Client: A tryptophan sits in a loop of this site, with cysteines close by in the sequence. The target is a metal-binding protein from Geminocystaceae, possibly just one domain of it.

Its sequence is: MKKEKLFICKSCQISVNQEILEGKSGGYYLHQNLIKNAENSSIEIVKSGCLWTCNQPCAVSFLASNKYTYHFVNIPPLDEKYHQALLEFGELYADSENGYILPAKVPEILQEKLLVRIPAVDTYK

The starting minibinder, of 94 residues, is: QSGLELLRLILRRLERMEDEAINATHSAINLARNRAAGDEAQAELIFQAQYGVMVILDEADDDNPRDRRRAKRKILRILRKYIAKLEALEAAQN

The predicted pose of the binder on its target:
């Protein structure tokens, strides 16, 4: 059972200017494209309800027990470069004991997409 | 374009669309809520609609066509309810 999860906002638009494509949301396509390429991934990819950054679609979150949480926004759901970058970050995240990833190690095209990083609960006792 | 007008557009669009499109409804209502930011009473009603839609989408199994159809019916009911409330609010202000 995979500990680390990547939540994909299922309700996100394709982009700020395009709500749906062929009757489906941006979250639909992002999730489908990620699971198609995640056969050997160390993380579980899960559809989520709204992540409340609706003005910056698509939104995704990496989280795990006792690890930093990373929320990325403005992910183009149909762009393979971002699918691969998200899976690459997911491997780094899974390999990190506390989920801390040096900013320079974040895949380049994702660096500007990181909206928030939330510390693990255990770091505040 | 007002928050009420945007909700009417969302309703009409959803009535025509396949049930797979329901997931985008929450985000579209968010735009209508943003347009009502200067009118506290209108914005509150639109937020209530948005919240109701969010709950429905959270409960629905997105991969199950029967769940999607049921969710769509519930979302349409919410949109019609709050459009009527917004229309009543607008009439009272005139």
């Amino acid at each position: 059972m995979k500990k680390e999860k990547l939540f994909i906002c299922k309700s996100c638009q394709i982009s700020v200017n395009q709500e749906i494509l062929e009757g489906k949301s941006g979250g639909y396509y992002l999730h489908q494209n990620l699971i198609k390429n995640a056969e050997n991934s160390s993380i579980e990819i899960v559809k989520s309800g709204c992540l409340w950054t609706c003005n910056q679609p698509c939104a995704v979150s990496f989280l795990a027990s006792n690890k930093y949480t990373y929320h990325f926004v403005n992910i183009p759901p149909l762009d393979e470069k971002y699918h691969q970058a998200l899976l690459e970050f997911g491997e780094l995240y899974a390999d990190s004991e506390n989920g801390y990833i040096l900013p320079a190690k974040v895949p380049e095209i994702l660096q500007e997409k990181l909206l928030v990083r939330i510390p693990a609960v255990d770091t505040y006792k | 374009q007002s928050g009420l007008e945007l909700l009417r557009l969302i309703l009409r669009r959803l009535e025509r669309m396949e049930d797979e499109a329901i997931n985008a409804t929450h985000s579209a209502i968010n735009l209508a809520r943003n347009r009502a930011a200067g009118d506290e009473a209108q914005a509150e009603l639109i937020f209530q609609a948005q919240y109701g839609v969010m709950v429905i989408l959270d409960e629905a199994d997105d991969d199950n066509p029967r769940d999607r159809r049921r969710a769509k019916r519930k979302i349409l009911r919410i949109l019609r309810k709050y459009i009527a409330k917004l229309e009543a609010l607008e009439a009272a202000q005139n």

Consultant: All the structures and effects here come from a structure prediction model, and real binding may differ. Each candidate is compared with the parent, meaning the best design so far. The starting binder has no reliable placement on the target, so its residues have no contacts to trust.

Client: What does A60→Q/D62→N do to the binder?

Consultant: Both positions lie in a loop, with no known partners. The pair is expected to hurt, and the binder still finds no settled position. The mutations add bulk and remove a negative charge, but their effects can't be separated.

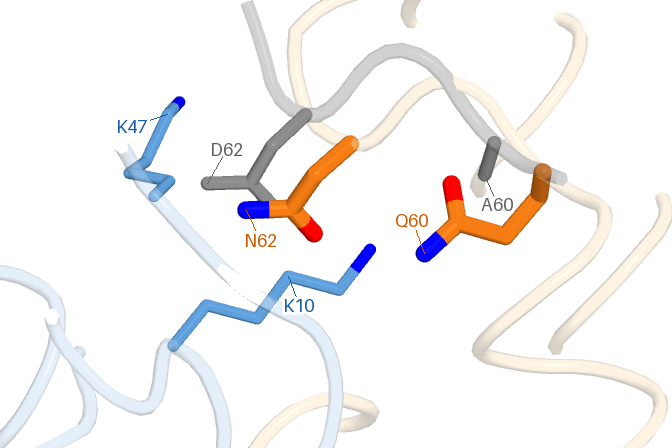
A60→Q/D62→N near target K10 and K47, with old side chains gray, new ones orange and target residues blue. The close-ups each come from a single predicted structure, whose polar contacts are dashed; only those that persist from model to model count as bonds in the text.

Client: And D58→I, in the binder's third helix?

Consultant: This trades an aspartate with no established contact for a branched hydrocarbon. By the model, the candidate is less likely to bind. Its placement is uncertain too, so contacts offer no explanation.

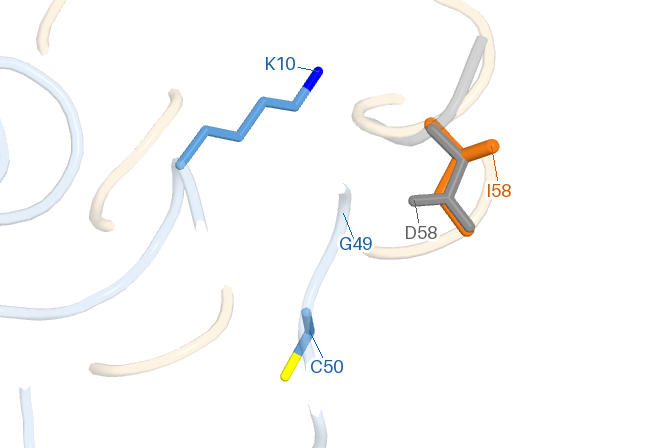
D58→I, shown with target K10, G49 and C50.

Client: How about L9→R in the first helix?

Consultant: A leucine with no assigned partner becomes a long, positively charged residue. The predicted outlook is about the same. Binder R9 makes no consistent contact with the target, which may be why the charge matters so little. The parent stays.

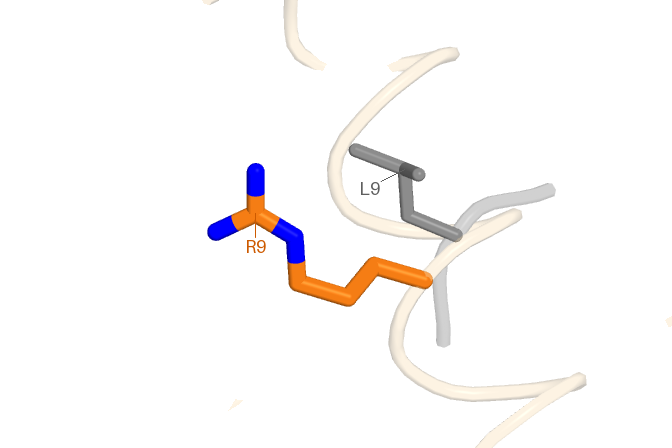
L9→R, with no target residue near enough to draw.

Client: What happens with N34→F/D58→G?

Consultant: The second helix gains an aromatic ring and the third loses an aspartate, at positions whose contacts are unknown. Together they are expected to hurt, and no dependable pose emerges. Both candidates that remove binder D58 fare worse, hinting that it is useful, though the phenylalanine could be responsible here.

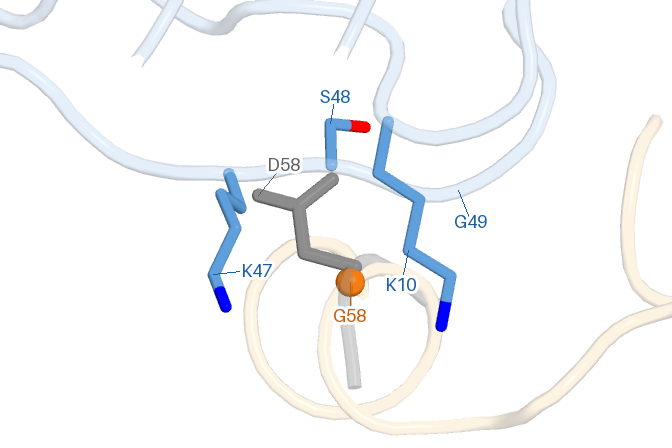
D58→G with target K10, K47, S48 and G49, the old binder laid onto the new pose.

Client: What about F47→L/D62→G?

Consultant: This shrinks a hydrophobic residue in the third helix and strips the side chain from the loop aspartate, neither with a defined partner. Binding becomes less likely, by the model, and the placement stays unresolved. Losing binder D62 is common to this candidate and the first, but neither isolates it.

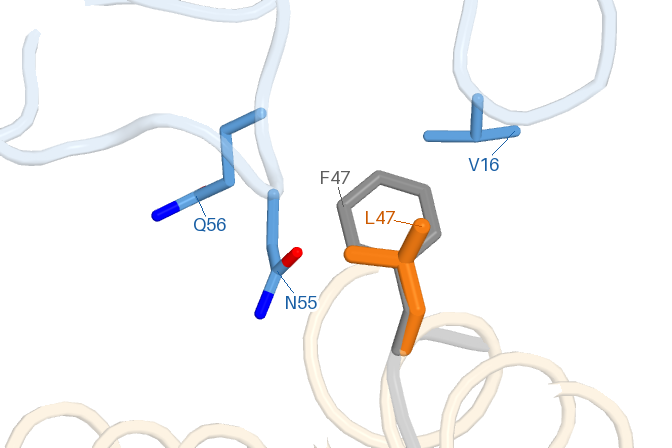
F47→L with target V16, N55 and Q56, the old binder overlaid on the new pose.

Client: How does A24→L fare?

Consultant: Binder A24 is in the second helix, with no contact to read from the parent. Leucine there is expected to hurt. The candidate doesn't dock convincingly either, so a shortage of room for the larger side chain is only a guess.

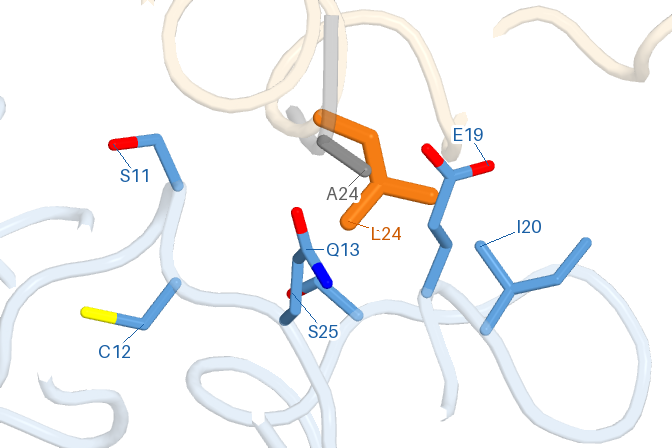
A24→L amid target S11, C12, Q13, E19, I20 and S25.

Client: And H26→A, along the same helix?

Consultant: That removes a ring able to both pack and hydrogen-bond, though its partners in this parent are unknown. The model makes this candidate less likely to bind. It has no clear pose, but since alanine generally suits helices, the cost plausibly comes from losing the ring.

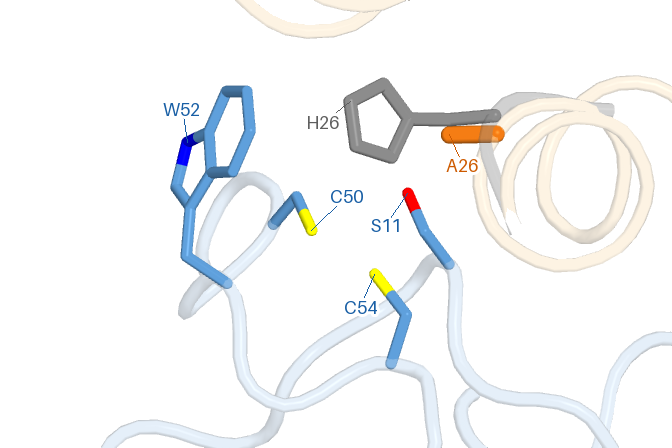
H26→A beside target S11, C50, W52 and C54.

Client: What comes of reversing a charge with K74→E?

Consultant: The lysine belongs to the binder's fourth helix and has no identified partner. The reversal is expected to make no real difference. The pose remains undefined, and charge here seems unimportant to this parent, which is retained.

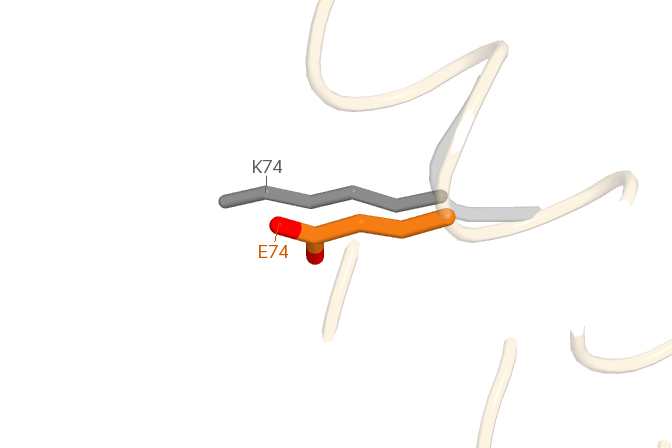
K74→E, with no target residue within drawing distance.

Client: How about M17→L?

Consultant: This methionine lies in the loop between the binder's first two helices, its contacts undetermined. By the model, the candidate is about as likely to bind as the parent. Binder L17 just grazes target I20, probably too lightly to matter, and the mutation isn't kept.

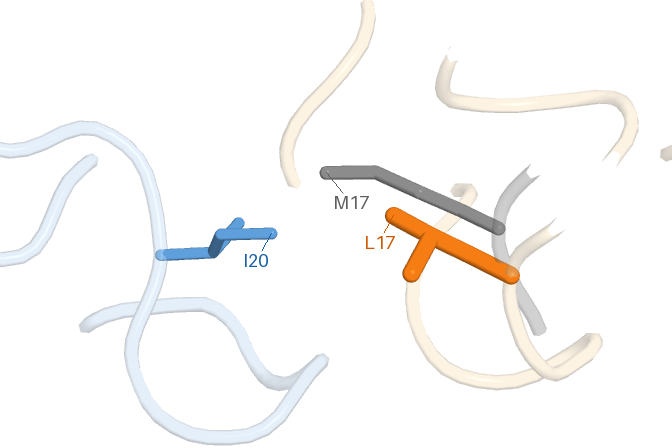
M17→L next to target I20.

Client: What does E20→D do?

Consultant: It shortens an acidic side chain in the second helix, again with no known contact. That is expected neither to help nor to hurt. No trustworthy placement appears, and the retained charge may explain the indifference. The starting design is still the parent.

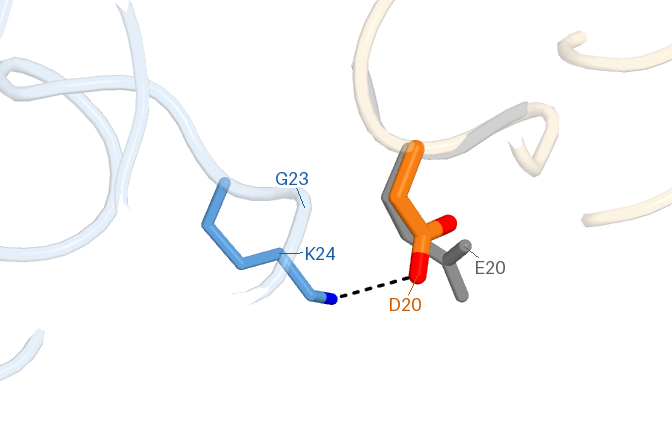
E20→D with target G23 and K24.

Client: And H26→N?

Consultant: The binder's histidine, still without assigned partners, gives way to a smaller polar amide. The swap is expected to hurt, and the pose stays uncertain. With both alanine and asparagine falling short, I infer that the ring's size or hydrogen-bonding geometry matters, and that polarity alone is not enough.

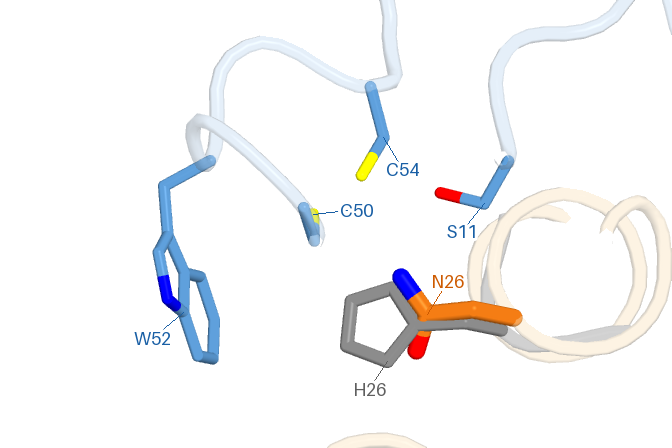
H26→N beside target S11, C50, W52 and C54.

Client: What about A21→E?

Consultant: A small residue early in the second helix, with no established contact, becomes a longer acidic one. This candidate is more likely to bind, by the model, and becomes the parent. The binder now has a defined placement, with its E21 resting against target K24. A negative side chain near a lysine is a plausible attraction, although the modelled contact is packing rather than a salt bridge.

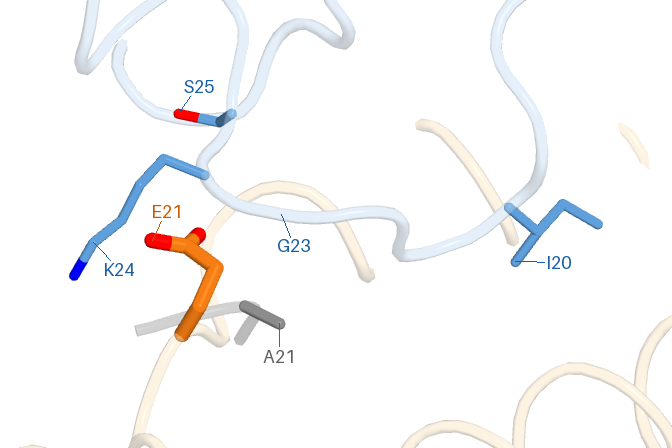
A21→E with target I20, G23, K24 and S25.

Client: On that parent, what does N23→D/S27→V do?

Consultant: Both are in the second helix. Binder N23 lies against target K10, while binder S27 hydrogen-bonds to the backbone of target S11 and packs against target Q13. The pair is expected to hurt badly, and the defined pose is lost. Valine's side chain can't make serine's hydrogen bond and may crowd the target loop, but the aspartate could share the blame.

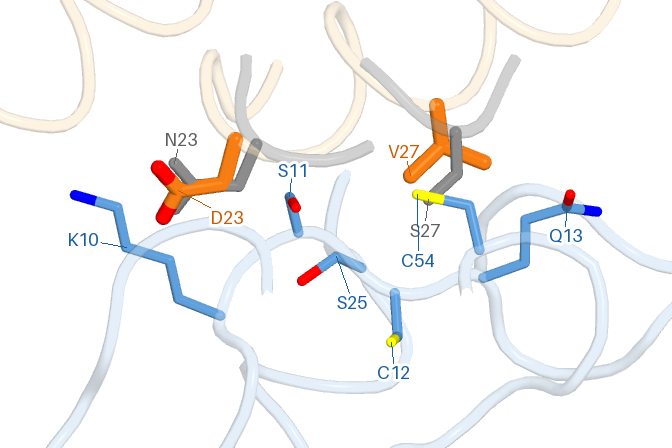
N23→D/S27→V among target K10, S11, C12, Q13, S25 and C54.

Client: How does L14→V fare?

Consultant: Binder L14, in the first helix, only brushes target L21. The predicted chance of binding is essentially unchanged. Valine brushes the same leucine, so shortening the side chain apparently gives up little and gains nothing. The parent keeps L14.

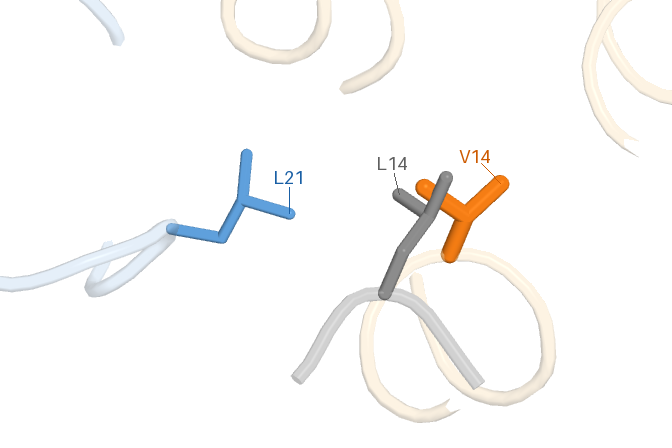
L14→V next to target L21.

Client: And D62→Y?

Consultant: In the parent, this loop aspartate forms salt bridges with target K10 and K47 and also packs against K10. With tyrosine, the binder is far less likely to bind, by the model, and can no longer be placed reliably. A bulky neutral ring presumably can't stand in for a negative charge between lysines. That fits the earlier setbacks involving asparagine and glycine here, although those came with other mutations. D62 stays.

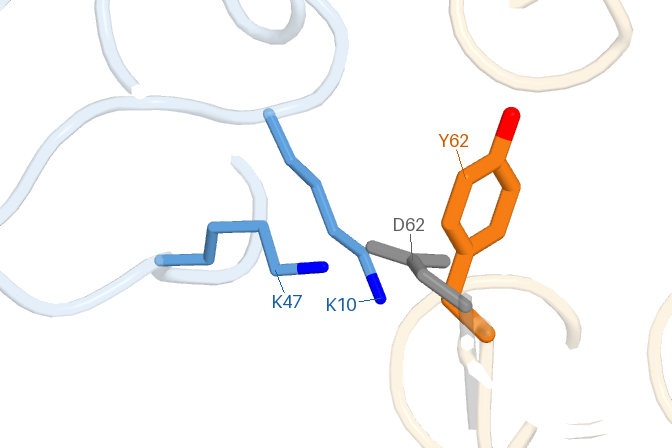
D62→Y with target K10 and K47, the candidate laid onto the parent's pose.

Client: What happens with T25→V/S27→G?

Consultant: In the second helix, binder T25 lightly touches target L21, and S27 has its hydrogen bond to the target's S11 backbone and its packing against Q13. The combination is expected to help, and both mutations pass into the new parent.

Binder V25 still only skims target L21, and G27 scarcely meets S11 and Q13. Binder D62 stops packing against target K10 but keeps its salt bridges. These contacts don't explain the gain. Glycine may let the helix sit more comfortably against the loop, or valine may suit its surroundings better, and neither can be credited alone.

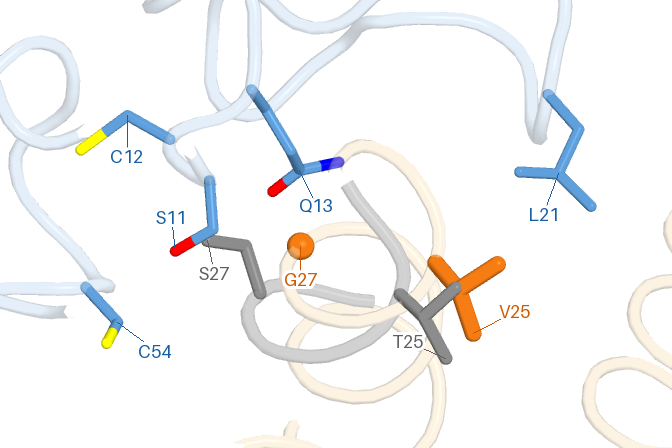
T25→V/S27→G with target S11, C12, Q13, L21 and C54.

Client: What about G27→A?

Consultant: That adds a methyl group where the binder's glycine just grazes target S11 and Q13. Binding is less likely, by the model, so glycine remains. Binder A27 packs against target Q13, but binder D62 loses its salt bridge to target K10. Even a methyl may nudge the binder enough to disturb a contact elsewhere. A tight space would also fit the earlier results involving valine and glycine.

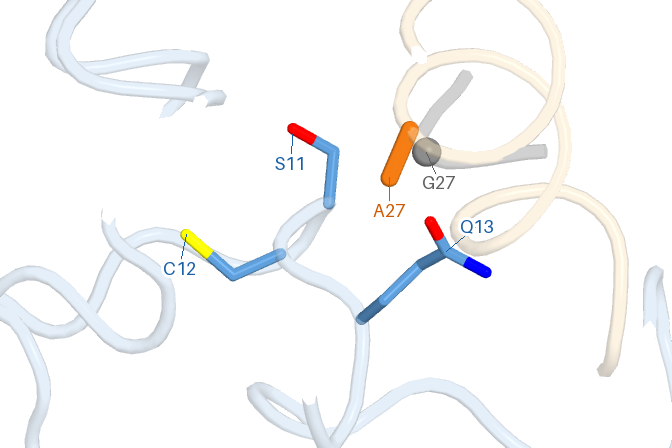
G27→A beside target S11, C12 and Q13.

Client: How about N34→M?

Consultant: Binder N34, further along the second helix, hydrogen-bonds to target N55. The mutation is expected to leave things about level. Methionine packs against target V16 and N55, and binder D62 regains its packing against target K10. The added packing seems to offset the lost hydrogen bond and no more, so the parent is unchanged.

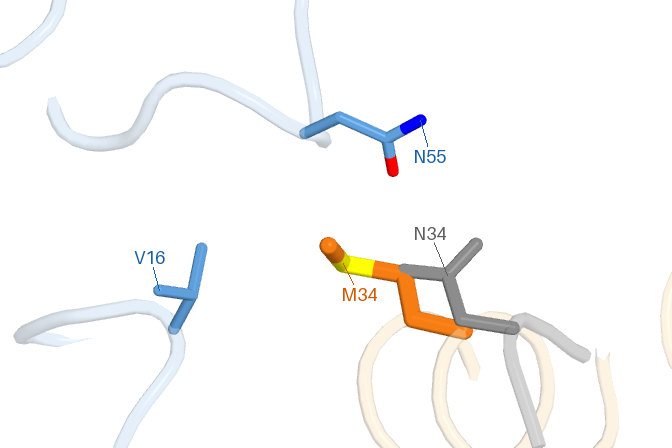
N34→M with target V16 and N55.

Client: And L14→Y?

Consultant: The first-helix leucine, in glancing contact with target L21, becomes an aromatic residue tipped with a hydroxyl. This is expected to help, and it is carried forward. Binder Y14 hydrogen-bonds to the backbone of target E22 and lies against G23.

Nearby contacts shift too. Binder R13 gains a hydrogen bond to the backbone of target L21, while binder E20 and A24 now pack against target Y28 and K24, respectively. Binder I10, M17 and A28 stop packing against target L21. Tyrosine probably succeeds by reaching the loop's backbone with a polar group, which neither leucine nor valine can offer.

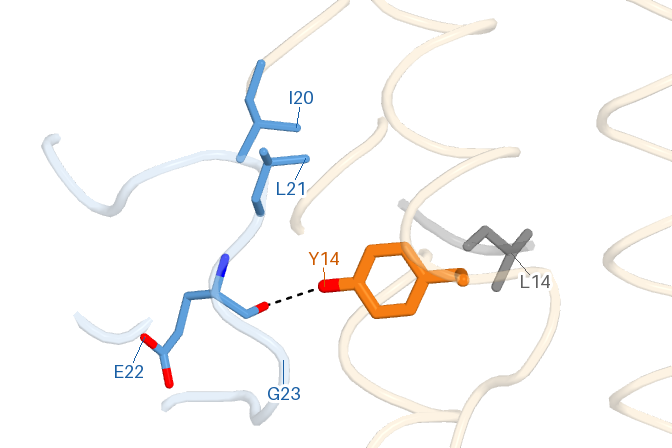
L14→Y with target I20, L21, E22 and G23.

Client: Which design comes out best overall?

Consultant: The one carrying L14→Y/A21→E/T25→V/S27→G. By the model it is far more likely to bind than the start, and its interface is predicted with confidence.

Its sequence is: QSGLELLRLILRRYERMEDEEINAVHGAINLARNRAAGDEAQAELIFQAQYGVMVILDEADDDNPRDRRRAKRKILRILRKYIAKLEALEAAQN

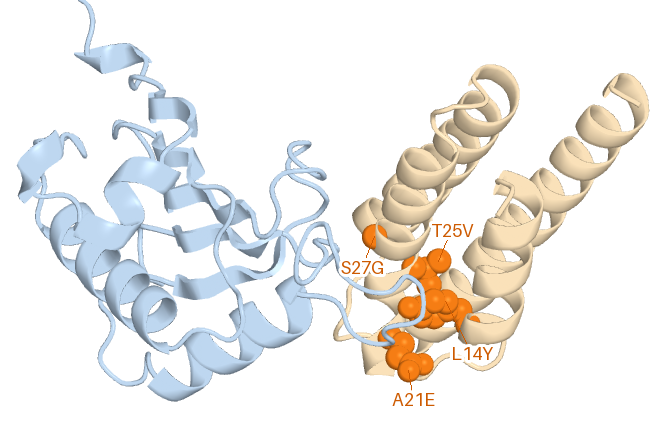
The whole final complex, with the target pale blue, the binder pale orange and side chains that differ from the start as orange spheres.

Client: So what does this target want from a binder?

Consultant: The predictions favor acidic side chains near its lysines. Binder D62 pairs with target K10 and K47. Binder E21 first packs against target K24, and in the final design rests against neighboring G23. They also favor long hydrogen-bonding side chains that reach the target's loop backbone, as binder Y14, R13 and R35 do at target E22, L21 and Q18, respectively.

The binder's second helix carries much of the interface. There the predictions favor histidine at 26, which hydrogen-bonds to target S11 and packs against C50, and small residues at 24 and 27. At 34, asparagine and methionine serve about equally against target N55.

Hydrophobic packing completes the modelled interface, with binder I10, A28 and L31 around target I20, and binder Y51 and M54 against the loop tryptophan, W52. No candidate varies those binder positions, or R13 and R35, so their value is inferred from the structure alone.

The changes to avoid, on these predictions, are removing the binder's charge at 62, replacing its H26, adding bulk at 24 or 27, and probably giving up D58.